Client: The target is a DUF3870 domain-containing protein from Bacillales: MKTDDTILVTGFAQGPKGTTVYETYKTIGVVLVINTKTGVIEDAQFTVLTDLMDTYISSLVRGYDTKDGIAPLLEKVKKHCLVPSQGAVVQAIRSAWDRYQESRIKV

The starting binder is a nanobody: EVQLVESGGGLVQPGRSLTLSCAASGFTSSIPLMGWYRQAPGKQRELVAAILRRLIHYADSVKGRFTISRDNAKNSIYLQMNSLRPEDTALYYCAAQDMLTPEEYWGQGTQVTVSS

The predicted pose of the binder on its target:
Amino acid sequence: MKTDDTILVTGFAQGPKGTTVYETYKTIGVVLVINTKTGVIEDAQFTVLTDLMDTYISSLVRGYDTKDGIAPLLEKVKKHCLVPSQGAVVQAIRSAWDRYQESRIKV
Amino acid sequence: EVQLVESGGGLVQPGRSLTLSCAASGFTSSIPLMGWYRQAPGKQRELVAAILRRLIHYADSVKGRFTISRDNAKNSIYLQMNSLRPEDTALYYCAAQDMLTPEEYWGQGTQVTVSS
Repeated sequence: MKTDDTILVTGFAQGPKGTTVYETYKTIGVVLVINTKTGVIEDAQFTVLTDLMDTYISSLVRGYDTKDGIAPLLEKVKKHCLVPSQGAVVQAIRSAWDRYQESRIKV
Repeated sequence: EVQLVESGGGLVQPGRSLTLSCAASGFTSSIPLMGWYRQAPGKQRELVAAILRRLIHYADSVKGRFTISRDNAKNSIYLQMNSLRPEDTALYYCAAQDMLTPEEYWGQGTQVTVSS
């Protein structure tokens, strides 16, 4: 039987204080599905964002080849995501990436 | 308090079907990330399927045979497993995360055994 190629990781970041996100939910979360053989992010979904924001930002993330690390993706998000939650979105992605990197170090 | 209760496991012959259910209670968020993992003896636990709002993901080994679904009114997820194979034999766990914290919750597991 073929070994599964993907892993699901989650990441979190605190929403900006004084926003509805912070006052209602406190955190923004992301789910990433990453192919461990290719290093490509196959799917992504954010929590607590509007459907439009989630769909748009996830489209920037989906298909990204992580062979160059996560920093190029984060810069892309910063350039195209000009909203108060930008910092939290970027940090949630980095948090999920850190969890993925931790999983790759373990045998 | 968060609780996950699985059901629907059993012994079946190859090629047959089973439906697993997981009822969730105690979550503070309205729609948690939920999914099914499985662990065969001597193997690492692996993701089978996951569902959040619009995201549905399947392991390559079960694509086309298994279907995950959610009933938000009952706060439950299901795994329809068709065309079962002996290699699907495992303890199947329901797992959940409310996406407000990094804490994960796990059920006790339900055994699925596929053999002649």

How does it sit?

Consultant: All structures and binding changes here are predicted, not measured. Numbering runs sequentially along each chain rather than by an antibody scheme.

The binder's CDR2 lies against the target's strands, with Leu55 on target Val31 and Asp43 through Gln45, while Arg53 and Arg54 reach aspartates on a target helix. In CDR3, Gln97, Met99 and Pro102 gather around target Phe12. The framework meets target Leu8 and the loop at Asp4.

Client: In CDR1, Leu33 rests on target Val31. Does Leu33 to Phe improve binding, or is it a liability?

Consultant: It's a predicted liability, so the starting design remains the running best. No reliable pose emerges; the ring may be too bulky here.

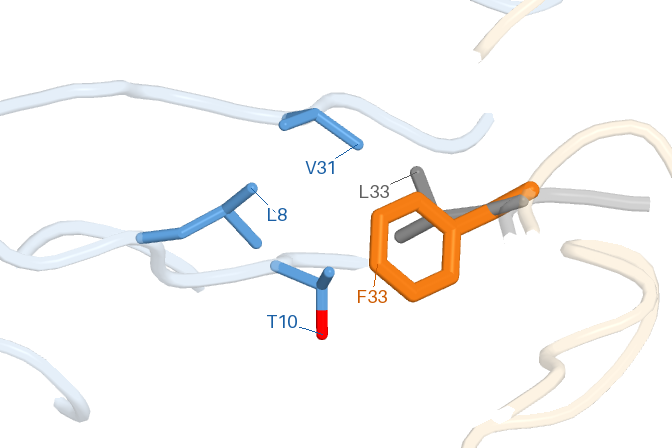
Leu33 to Phe near target Leu8, Thr10 and Val31, with the old side chain gray, the new orange and target residues blue. These views use one predicted model apiece and draw its polar contacts as dashes; the description keeps to bonds found in a majority of the models.

Client: Binder Gln97 hydrogen-bonds to target Thr10 and touches Phe12. Does Gln97 to Phe sacrifice binding strength?

Consultant: No, predicted strength is preserved, though the mutation isn't kept. Phe97 makes no consistent target contact, suggesting that glutamine's hydrogen bond is dispensable.

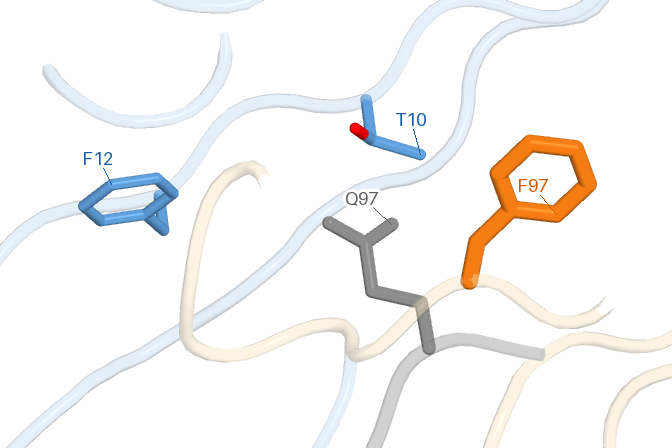
Gln97 to Phe beside target Thr10 and Phe12.

Client: Binder Met99 nestles among target Thr10, Phe12, Gly29, Val30, Val31 and Thr47. Does Met99 to Trp cost us anything in binding?

Consultant: Yes, predicted binding drops, and Met stays. The variant can't be placed confidently; a rigid indole probably can't follow the surface as flexible methionine does.

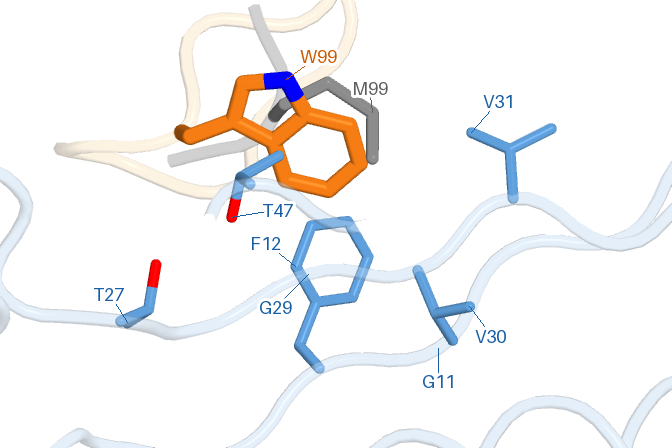
Met99 to Trp among target Phe12, Gly29, Val31 and Thr47.

Client: Binder Leu100 touches target Tyr25, and its backbone hydrogen-bonds to Thr27. Does Leu100 to Tyr, paired with Leu33 to Phe beside target Val31, help or hurt?

Consultant: The pair is a large predicted liability, has no dependable pose, and is dropped. It fares worse than Phe33 alone, hinting that Tyr100 adds harm, at least in this combination.

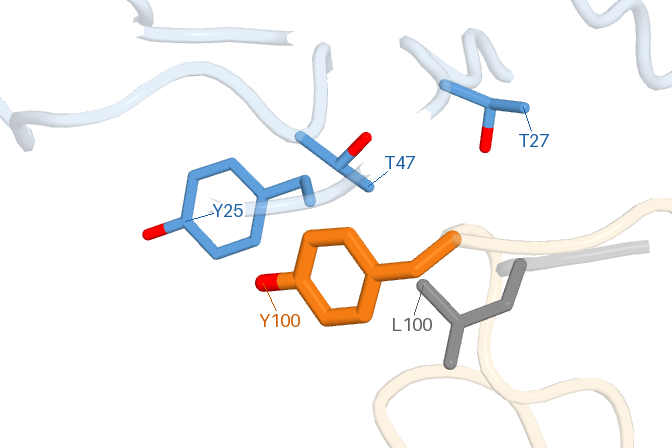
Leu100 to Tyr near target Tyr25, Thr27 and Thr47.

Client: Binder Ala59 lies against target Asp4. Does Ala59 to Lys sacrifice strength?

Consultant: No, computed strength is preserved; Ala stays. Lysine touches Asp4 without forming a salt bridge, and binder Asp60 loses its backbone hydrogen bond there, so the added charge apparently buys little.

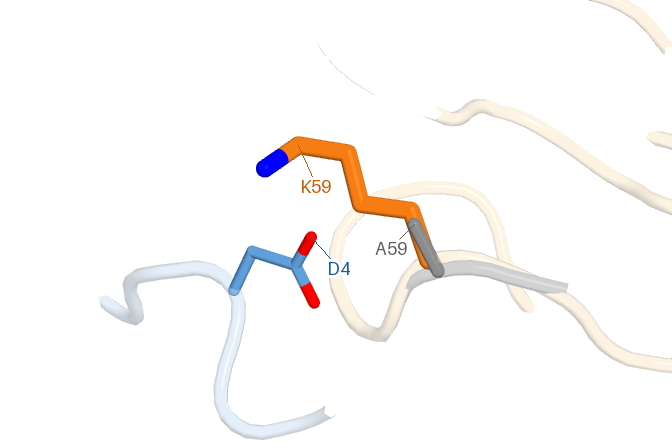
Ala59 to Lys beside target Asp4.

Client: Does binder Leu100 to Gly, removing the side chain that meets target Tyr25, cost us anything?

Consultant: No cost; modelled binding holds, and the running best is unchanged. The Tyr25 contact goes, but the backbone bond to target Thr27 survives and may matter more.

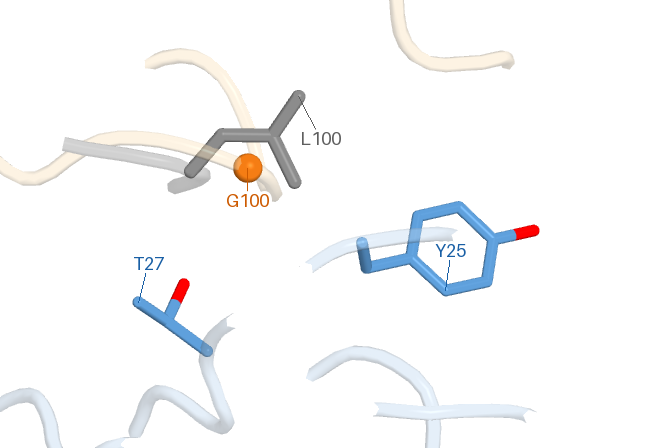
Leu100 to Gly with target Tyr25 and Thr27.

Client: Binder Leu52 leans on target Gln45. Does Leu52 to Phe improve binding, or is it a liability?

Consultant: Neither; it's predicted to be neutral, so Leu stays. The ring also reaches target Val31 and Thr47, suggesting spare room but little reward for filling it.

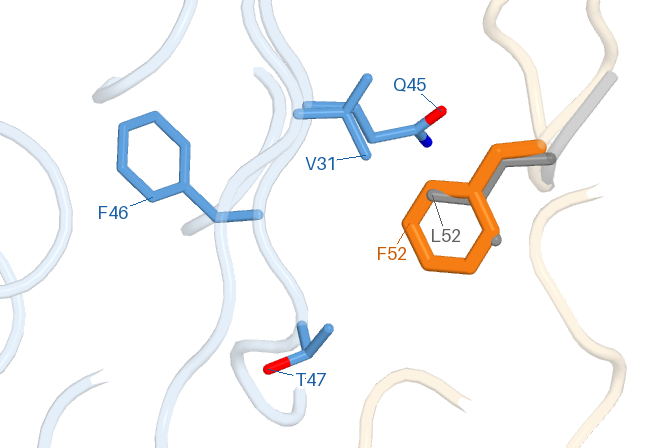
Leu52 to Phe near target Val31, Gln45 and Thr47.

Client: Back to binder Gln97, against target Thr10 and Phe12. Does Gln97 to Ile sacrifice strength?

Consultant: No, predicted strength improves, making this the running best. Ile97 only grazes those residues and loses the hydrogen bond, so contacts don't explain the gain. Perhaps its beta-branched side chain steadies CDR3.

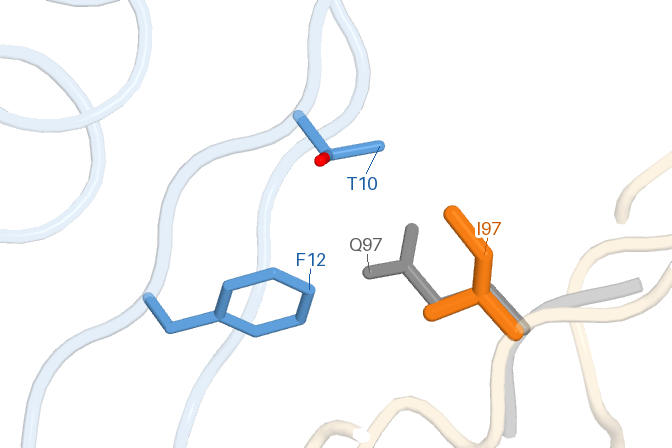
Gln97 to Ile beside target Thr10 and Phe12.

Client: With Ile97 carried forward, binder Leu55 contacts target Val31, Val33, Asp43, Ala44 and Gln45, with a backbone hydrogen bond to Gln45. Does Leu55 to Tyr cost us binding?

Consultant: Yes, the predicted loss is large, and Leu stays. No trustworthy pose emerges; a long ring with a polar tip plausibly fits this snug, partly nonpolar site badly.

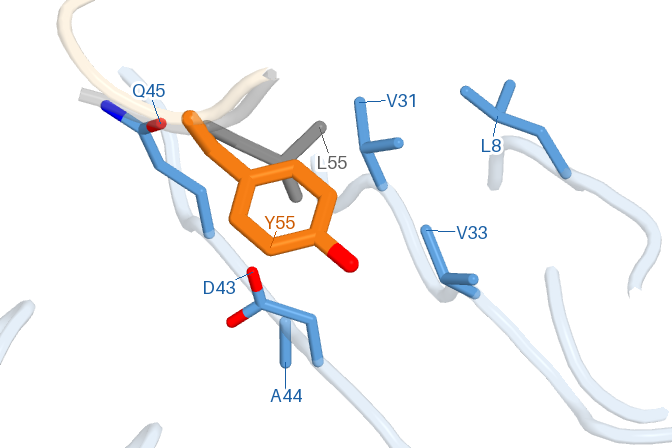
Leu55 to Tyr, laid onto the earlier design's pose, near target Val31, Val33, Asp43 and Gln45.

Client: At that same site, is Leu55 to Phe an improvement or a liability?

Consultant: A predicted liability, milder than Tyr but also dropped. Phe55 still touches both target valines, but it and binder Arg54 lose their backbone bonds to target Gln45. The ring probably pushes CDR2 off that strand.

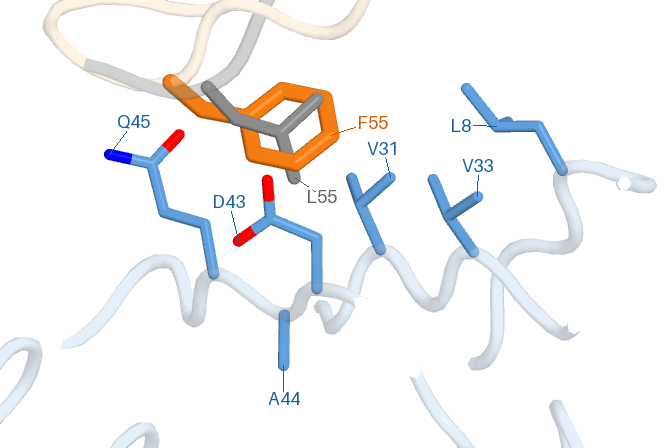
Leu55 to Phe among target Val31, Val33, Asp43 and Gln45.

Client: Binder Ala50 just brushes target Leu8. Does Ala50 to Leu sacrifice strength?

Consultant: Yes, a great deal of predicted strength, so Ala stays. The pose is uncertain, but there may be room here for only a small side chain.

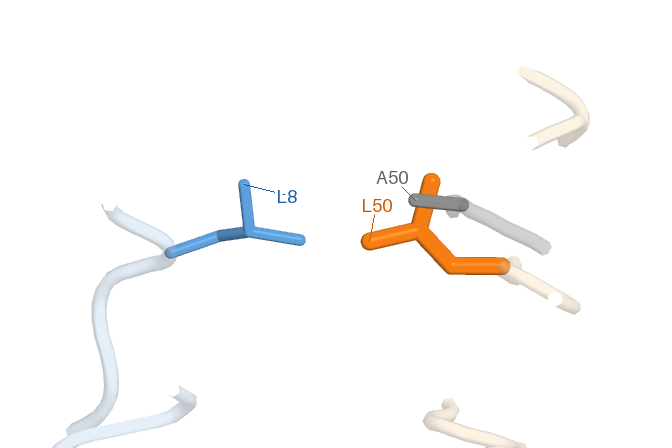
Ala50 to Leu beside target Leu8.

Client: Binder Pro102 sits against target Phe12. Does Pro102 to Ala cost us anything?

Consultant: No, binding is expected to hold, and the running best keeps Pro. Alanine still touches Phe12, so proline's ring seems unnecessary.

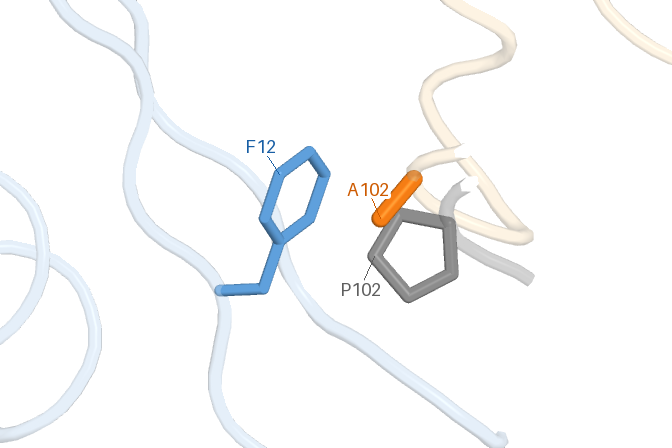
Pro102 to Ala beside target Phe12.

Client: Returning to binder Leu55, over target Val31 and Val33, does Leu55 to Gln improve binding, or is it a liability?

Consultant: It's a large predicted liability, with no convincing pose, and isn't kept. A polar amide likely suits those valines poorly. With the aromatic trials, this suggests both size and hydrophobicity matter.

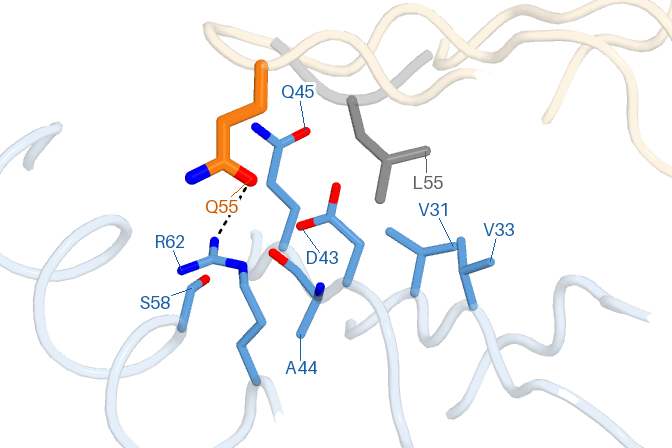
Leu55 to Gln near target Val31, Val33, Asp43 and Gln45.

Client: Binder His57 now lies against target Thr6, Leu8 and Val33. Does His57 to Ile sacrifice strength?

Consultant: Yes, computed strength falls sharply, so His stays. The variant's placement is unresolved; a branched side chain may be a poor substitute for a flat ring.

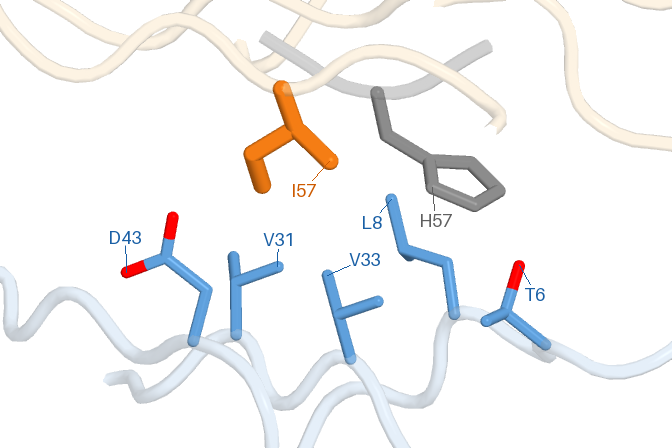
His57 to Ile near target Thr6, Leu8 and Val33.

Client: On that same patch, does His57 to Tyr cost us anything?

Consultant: No, it gains predicted binding and joins Ile97 in the running best. Tyr57 keeps those contacts, reaches target Ile7 and hydrogen-bonds to the backbone of Thr6. A longer ring with a hydroxyl probably supplies both packing and a polar anchor.

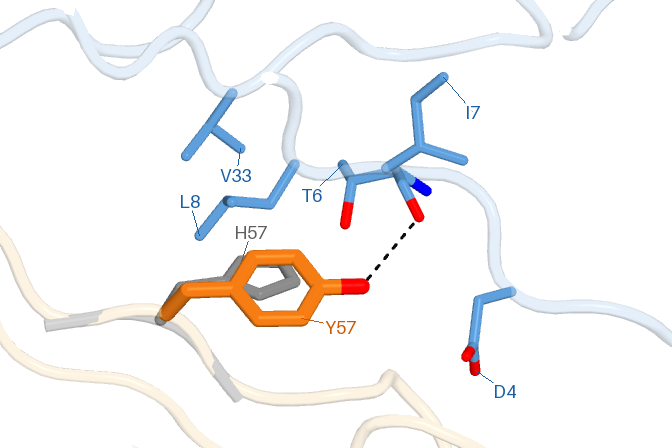
His57 to Tyr among target Thr6, Ile7, Leu8 and Val33.

Client: Binder Ile31 has no lasting target contact, while Arg53 forms salt bridges with target Asp51 and Asp54 and hydrogen-bonds to the backbone of Phe46. Do Ile31 to Asn and Arg53 to Lys together improve binding, or are they a liability?

Consultant: They improve predicted binding, and both are kept. Asn31 likewise has no lasting contact, Lys53 retains only the Asp51 bridge, and binder Leu52 now touches target Val31. These contacts don't clearly explain the gain, and neither mutation can be credited alone.

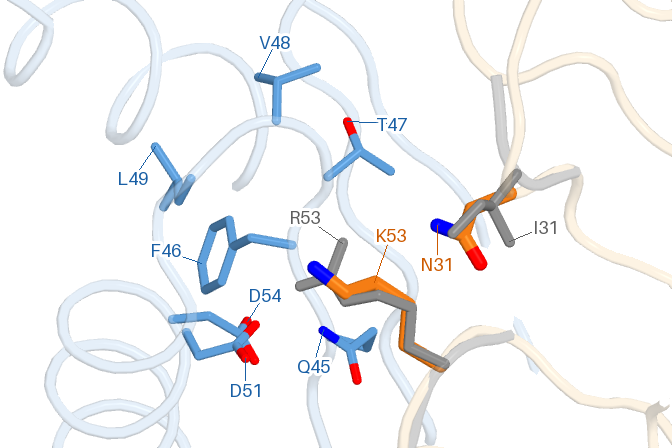
Arg53 to Lys and Ile31 to Asn, with target Phe46, Asp51 and Asp54.

Client: Which design ranks best overall?

Consultant: The one carrying Ile31 to Asn, Arg53 to Lys, His57 to Tyr and Gln97 to Ile: EVQLVESGGGLVQPGRSLTLSCAASGFTSSNPLMGWYRQAPGKQRELVAAILKRLIYYADSVKGRFTISRDNAKNSIYLQMNSLRPEDTALYYCAAIDMLTPEEYWGQGTQVTVSS

It is predicted to bind far better than the start, with moderate confidence in the modelled interface.

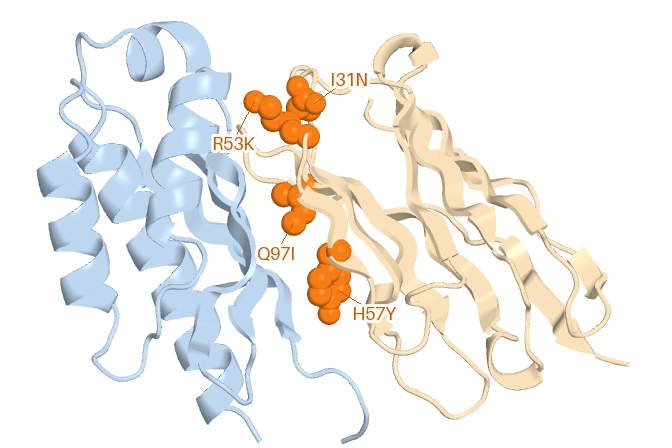
The final complex, with the target pale blue, the binder pale orange and side chains that differ from the start as orange spheres.

Client: What does this target want from a binder?

Consultant: The predictions favor close-fitting nonpolar side chains over the target's strands: binder Leu55 on target Val31 and Val33, with its backbone bonded to Gln45; Leu33 beside target Val31; flexible Met99 near target Phe12; and small Ala50 by target Leu8. At binder position 57 they favor tyrosine, bonded to target Thr6, and at 97 isoleucine over glutamine or phenylalanine.

Binder Lys53 and Arg54 offer positive charge to the target's acidic helix, though Lys53 is favored only as tried alongside Asn31, and Arg54 is never varied. Binder positions 52, 59 and 102 tolerate the mutations tried, and 100 tolerates glycine.

The predictions argue against extra bulk at binder positions 33, 50, 55 and 99, a polar amide at 55, isoleucine at 57 and possibly tyrosine at 100.